User: The target is an endonuclease domain-containing protein from Ignavibacteria bacterium.

Target sequence: MRNPYEQIDMIKIARQMRKKMTPAERKLWERLRGRRLGGFKFLRQHVVRDSIADFYCHELRLIIEVDGEAHQSPIQQERDDERDFQLAAHGYCTVRVSNADVLTDLDAVCERLLDLIYAEIDHLL

Starting minibinder: MSAELKRAIKEFERAVRHHSERVAEILAAGGSLDDPKTVKQIAVLLQPVLNMGERLAEAAVAEARAQ

Folding the sequences together gives this model.
């Protein structure tokens, strides 16, 4: 995609989302920031190609999404599916964690993320 | 000991275990240290160990300064 006005809009949206993290996103960020999870650097609300990732690790090309929506419109779901497919085609890995799990058992979420991180390292070989 | 330091120690131990296990698997599957591809694989596997070593040192320094 080569529409620079779409990229500018995405950057503005990402900046606003950084100001308004949900409680689950804030809890998870405290475990990710400063290389606290596995020693990997994560960025929050980061633009990756044509998408905004809740958290992104460039070293692993890993996207973490905190899923807080129970329902989305069918059109939005189709856009999300296509975006995930295009990202995967370009070597990005997307993992989704539930909002409820982050709020109720953050240690278990972080252990699962570490399992996925080590599996992704094996793929990069 | 703070929770942060305990997690850093645990994650460092995990990184070391993962590296050791994966290197052993590569060599058992016929990997050769004379093969640059094999050496590169082993070097990539070392990166989490190096990252967690730095993180562990930072957590230990932070705990020492808080005491």
């Amino acid at each position: 995609m080569r529409n620079p006005y779409e990229q500018i809009d995405m950057i503005k949206i990402a900046r606003q989302m950084r100001k308004k993290m949900t409680p689950a996103e804030r809890k998870l960020w405290e475990r990710l920031r400063g290389r606290r999870l596995g020693g990997f650097k994560f960025l929050r609300q980061h633009v990756v190609r044509d998408s905004i990732a809740d958290f992104y690790c460039h070293e692993l090309r890993l996207i973490i999404e905190v899923d807080g929506e129970a329902h989305q419109s069918p059109i939005q779901q189709e856009r999300d599916d296509e975006r995930d497919f295009q990202l995967a085609a370009h070597g990005y890995c997307t993992v989704r964690v539930s909002n409820a799990d982050v709020l109720t058992d953050l240690d278990a979420v972080c252990e699962r993320l570490l399992d996925l991180i080590y599996a992704e390292i094996d793929h990069l070989l | 000991m703070s929770a942060e330091l305990k997690r850093a120690i645990k994650e460092f131990e995990r990184a070391v275990r993962h590296h050791s296990e994966r290197v052993a698997e590569i060599l058992a599957a016929g990997g050769s240290l004379d093969d640059p591809k094999t050496v590169k694989q082993i070097a990539v596997l070392l990166q989490p160990v190096l990252n967690m070593g730095e993180r562990l040192a930072e957590a230990a320094v932070a705990e020492a300064r808080a005491q």

Advisor: All structures and effects discussed here are computed predictions, with no experimental confirmation.

User: R22, in the binder's first helix, forms a salt bridge with the target's D122. What does R22->Y do?

Advisor: The change is computed to be unfavorable. The mutant cannot be placed reliably on the target, so its contacts are unknown. Tyrosine has no positive charge, and losing the pairing with D122 is a likely cause.

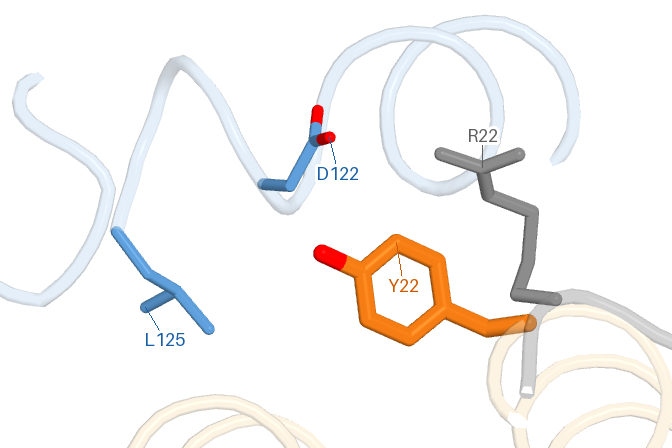
R22->Y beside D122 and L125, with the old side chain gray, the new one orange and target residues blue. These views use one predicted model apiece and draw its polar contacts as dashes; the text follows the consensus of the predictions, so the two can differ.

User: In the binder's second helix, P48 rests against the target's F40, Y118 and I121, while R55 touches the target's R36 despite their like charges. What about P48->E with R55->K?

Advisor: The modelled interface deteriorates, and no dependable binding arrangement emerges. A carboxylate probably suits the largely nonpolar patch around the proline poorly, though the effects of the two changes cannot be separated.

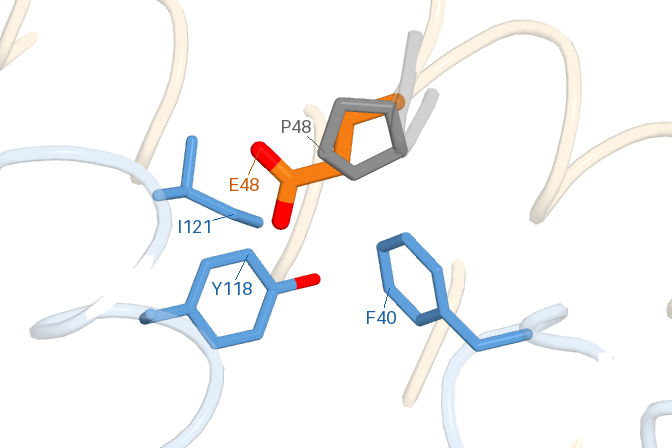
P48->E, laid onto the earlier design's pose, with target residues F40, Y118 and I121.

User: A15, in the binder's first helix, only grazes the target's Y118. How does A15->F fare?

Advisor: It is disfavored by the calculation, and the binder's position becomes uncertain. The light contact may reflect a narrow gap that cannot take an aromatic ring.

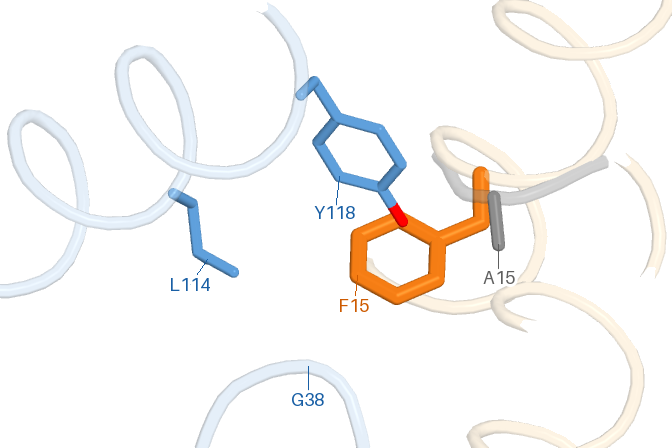
A15->F, laid onto the earlier design's pose, with target residues G38, L114 and Y118.

User: Back to the binder's R22 and its salt bridge with the target's D122. What happens with R22->K?

Advisor: This is predicted to strengthen binding, and the mutant becomes the running best. Lysine keeps the salt bridge. Set beside tyrosine, it suggests that positive charge matters here, although the contacts do not explain its advantage over arginine.

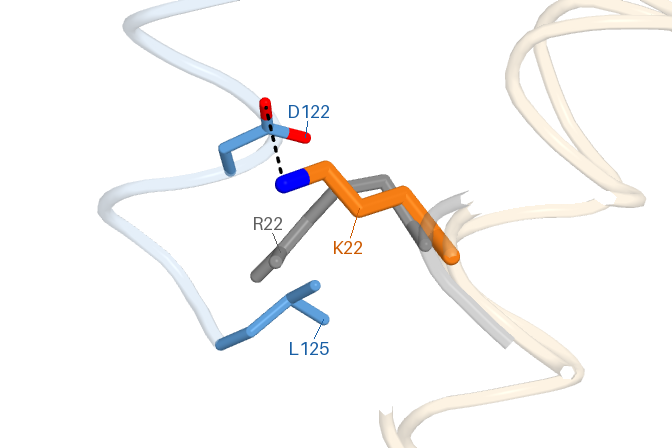
R22->K with target residues D122 and L125.

User: The binder's E11, in the first helix, hydrogen-bonds to the backbone of the target's G38 and lies against L114. The binder's R14 forms salt bridges with the target's E111 and D115 and leans on L114 and Y118. What of E11->D with R14->E?

Advisor: Together they are expected to reduce affinity sharply, leaving no trustworthy placement. Glutamate at 14 would face acidic target residues, and the shorter aspartate at 11 may not reach G38. Either or both could be responsible.

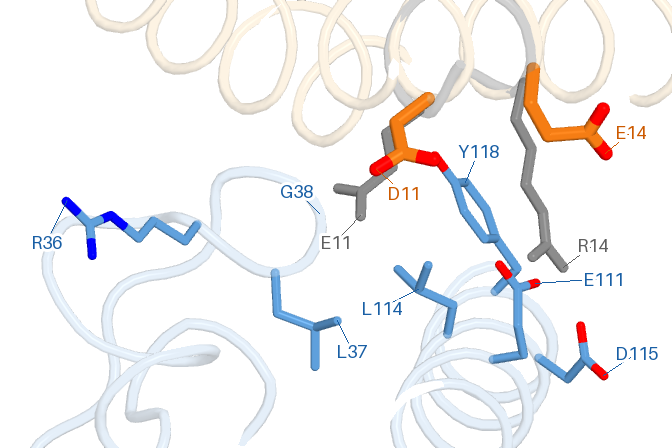
R14->E and E11->D, laid onto the earlier design's pose, with target residues including G38, E111, L114, D115 and Y118.

User: E4, near the start of the binder's first helix, makes a salt bridge with R36 in a target loop. And E4->D?

Advisor: The modelled interface improves, so D4 joins K22 in the running best. The salt bridge with R36 persists. A shorter side chain may hold the charge in place with less flexibility, but the contacts themselves show no difference.

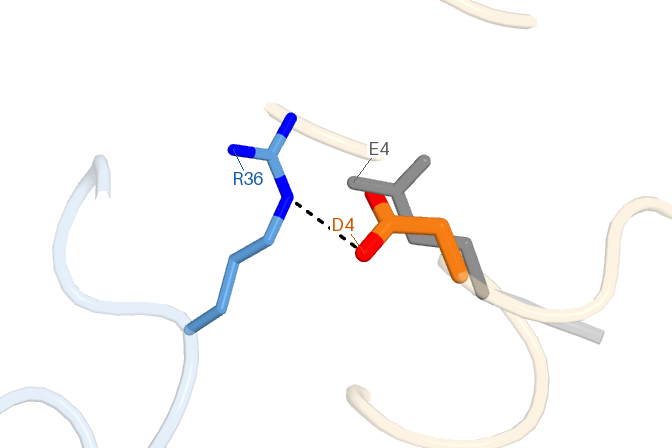
E4->D with target residue R36.

User: The binder's A15 brushes the target's Y118, and its L45, in the second helix, sits against the target's L125. What comes of A15->V with L45->Q?

Advisor: The pair is strongly disfavored by the calculation, and how it would bind is unclear. Valine adds bulk and is a poorer helix former than alanine, while glutamine puts a polar group into a leucine-to-leucine contact. Both are plausible costs.

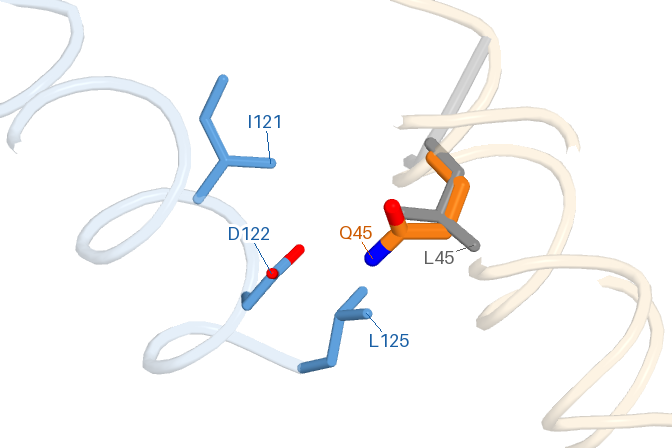
L45->Q, laid onto the earlier design's pose, with target residues I121, D122 and L125.

User: In the running best, the binder's R55 lies along the target's R35 and R36, close to the positive charge of R36. What does R55->E give?

Advisor: It is predicted to weaken binding greatly, with no reliable arrangement of the two proteins. Charge alone would suggest a gain. Perhaps arginine's long chain and flat guanidinium group fit against this loop well enough to outweigh the repulsion.

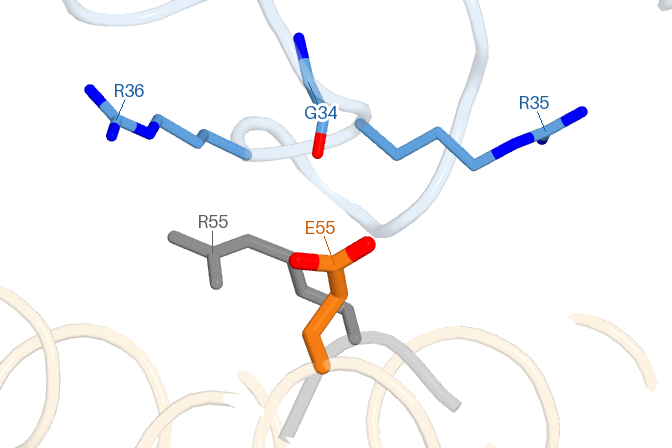
R55->E with target residues G34, R35 and R36.

User: The binder's R14 pairs with the target's E111 and D115 and contacts L114 and Y118. How about R14->Y alone?

Advisor: That is computed to be unfavorable. Tyrosine still touches Y118, but the salt bridges and the L114 contact disappear, and the binder's K22 loses its close packing against the target's D122. A neutral ring apparently cannot replace a side chain that serves both acidic and nonpolar neighbors.

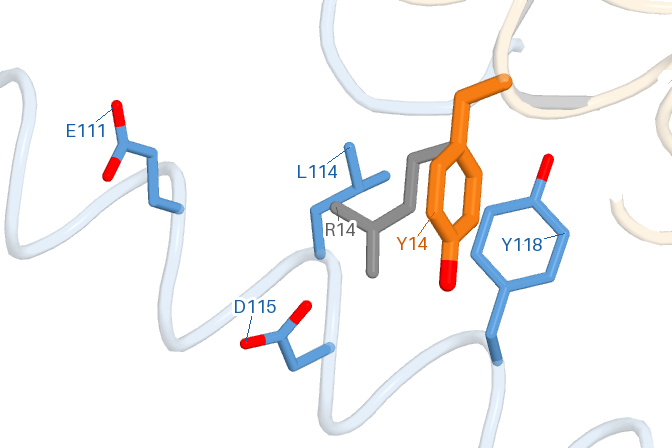
R14->Y with target residues E111, L114, D115 and Y118.

User: What if the binder's R55, against the target's R35 and R36, undergoes R55->N?

Advisor: The modelled interface deteriorates markedly, and the binder finds no well-defined position. Neutralizing the charge fails just as reversing it does, which supports the inference that arginine's reach and shape count here.

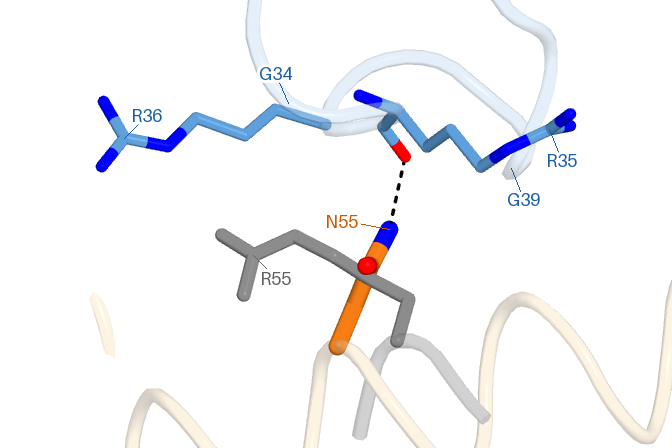
R55->N with target residues G34, R35, R36 and G39.

User: The binder's E11 meets the target's G38 backbone and L114. What is the effect of E11->K?

Advisor: A large drop in affinity is expected, and the mutant's placement is too uncertain to read contacts from. Lysine cannot accept a hydrogen bond as glutamate can, and it would bring positive charge toward an arginine-rich target loop. Either could explain the loss.

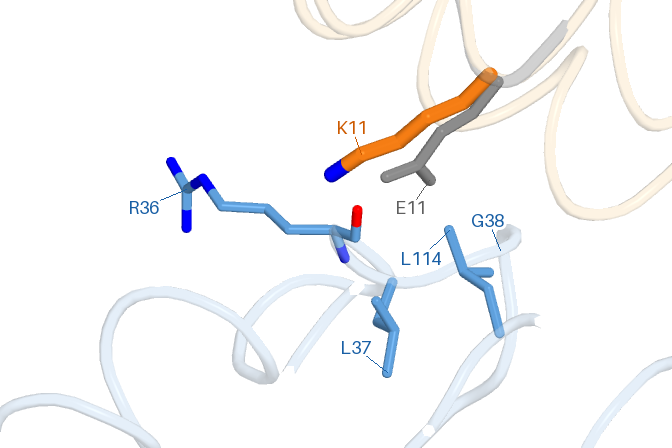
E11->K, laid onto the earlier design's pose, with target residues R36, L37, G38 and L114.

User: The binder's A15 has just its faint contact with the target's Y118. How does A15->L turn out?

Advisor: It is computed to be highly unfavorable, with no credible binding arrangement. Leucine suits helices well, so crowding seems the likelier problem. That fits phenylalanine too, and valine in its double mutant.

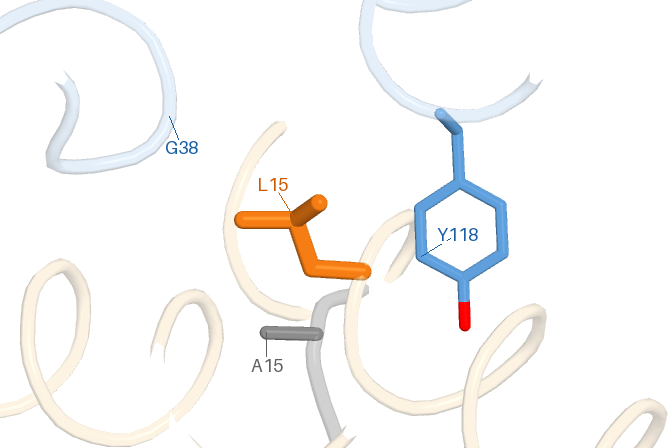
A15->L with target residues G38 and Y118.

User: The binder's D4 holds the salt bridge to the target's R36. What follows from D4->Q?

Advisor: This is predicted to weaken binding substantially, and the binder no longer settles convincingly on the target. Glutamine is about the size of the original glutamate but neutral, so the missing negative charge is the probable reason.

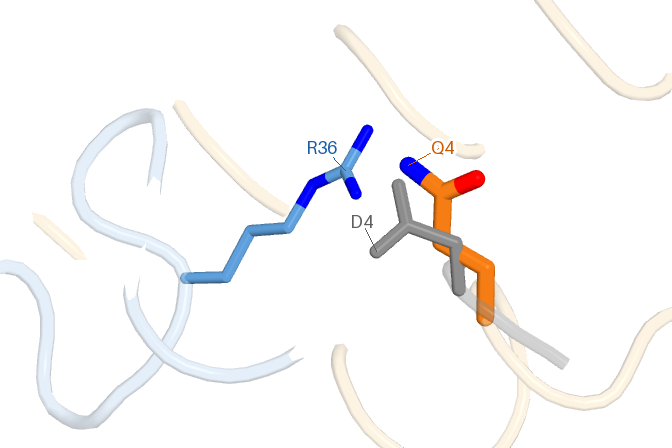
D4->Q with target residue R36.

User: Take the binder's E11, against the target's G38 and L114, and its R55, against the target's R35 and R36. What do E11->V and R55->S do together?

Advisor: The calculation strongly disfavors them and yields no dependable placement. Valine's side chain cannot hydrogen-bond to the loop backbone, and serine has little of arginine's reach. The pair does not reveal which matters more.

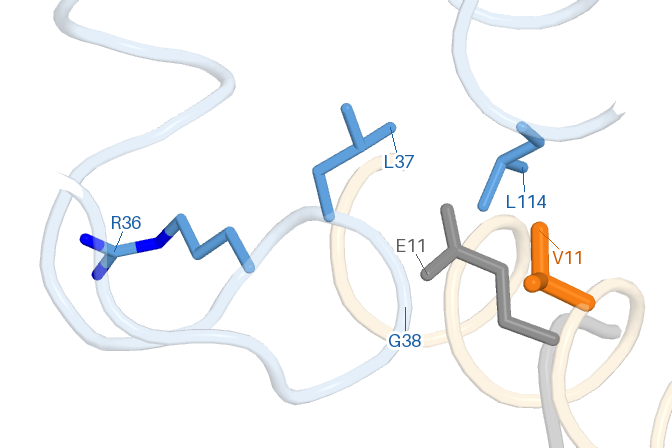
E11->V, laid onto the earlier design's pose, with target residues R36, L37, G38 and L114.

User: K10, in the binder's first helix, starts out in a salt bridge with the target's E111 but only skims it in the running best. What about K10->M?

Advisor: It is expected to reduce affinity. Methionine makes no consistent contact with the target. Even loosely placed, lysine may contribute some attraction to the acidic E111.

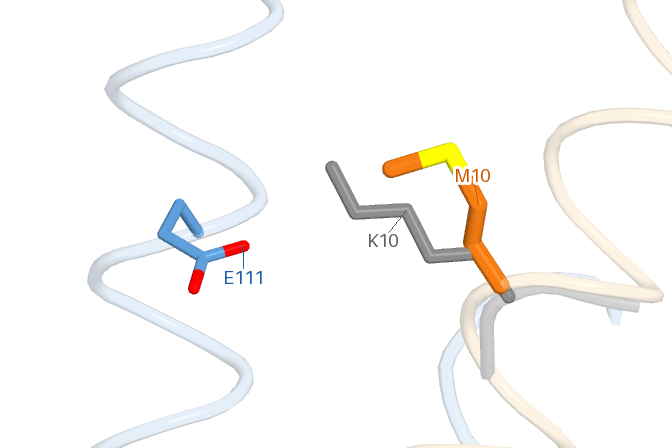
K10->M with target residue E111.

User: The binder's E11 bonds to the target's G38 backbone and touches L114, while its Q47, in the second helix, has no lasting target contact. What happens with E11->Q and Q47->I?

Advisor: The modelled interface improves greatly, making this mutant the running best. Q11 keeps the G38 and L114 contacts and adds a hydrogen bond to the backbone of the target's R36. I47 now nestles against the target's F40. The binder's K22 loses its close packing with the target's D122 but keeps the salt bridge.

Glutamine retains glutamate's length and can both donate and accept hydrogen bonds, which probably suits an exposed loop backbone. Isoleucine offers nonpolar surface to an aromatic ring. Neither change appears alone, so the gain belongs to the pair.

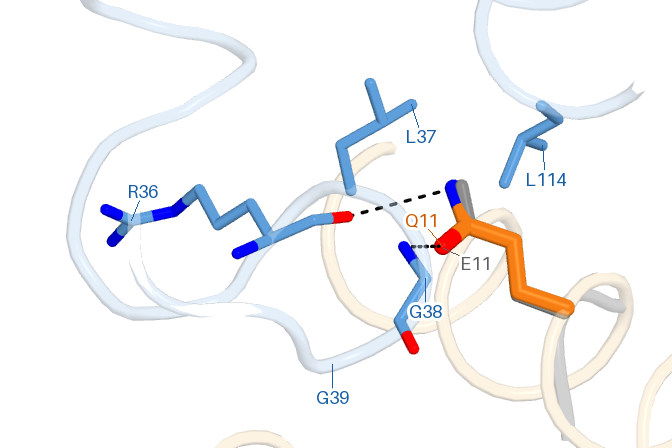
E11->Q with target residues R36, L37, G38, G39 and L114.

User: Which design is best overall, and what does this target want from a binder?

Advisor: The best carries E4->D, E11->Q, R22->K and Q47->I. It is computed to be far more favorable than the start, and its interface is predicted with confidence.

Final sequence: MSADLKRAIKQFERAVRHHSEKVAEILAAGGSLDDPKTVKQIAVLLIPVLNMGERLAEAAVAEARAQ

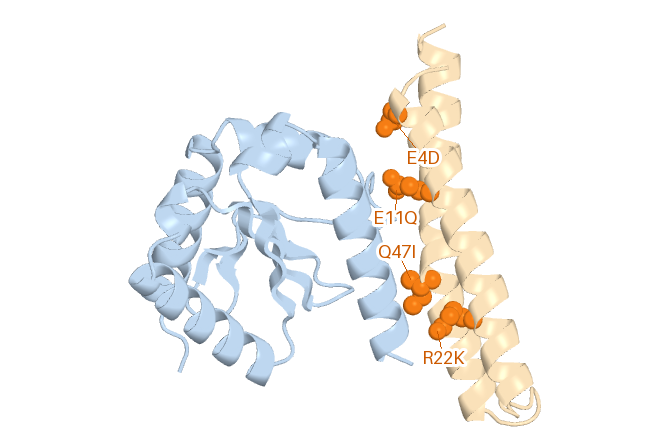
The whole final complex, with the target pale blue, the binder pale orange and side chains that differ from the start as orange spheres.

Along the binder's first helix, the predictions favor complementary charges: an acid at 4, preferably aspartate, for the target's R36; arginine at 14 for its E111 and D115; lysine at 10 near its E111; and lysine at 22 for its D122. Position 11 appears to need a side chain of glutamine's length that can hydrogen-bond to the target's loop backbone, and position 15 does best as alanine.

On the second helix, the favored design sets nonpolar I47 and P48 against the target's F40, Y118 and I121, and V44 and L45 against its L125, though none of these is tested alone. The binder's H18, Q41, N51 and M52 also make contacts but are never varied. Arginine is preferred at 55, despite the target arginines beside it.

The predictions argue against removing the charges at binder positions 4, 10, 14 and 22, adding bulk at 15, placing lysine at 11 or shortening the side chain at 55. More tentatively, since the evidence comes from double mutants, they also discourage polar replacements at 45 and 48.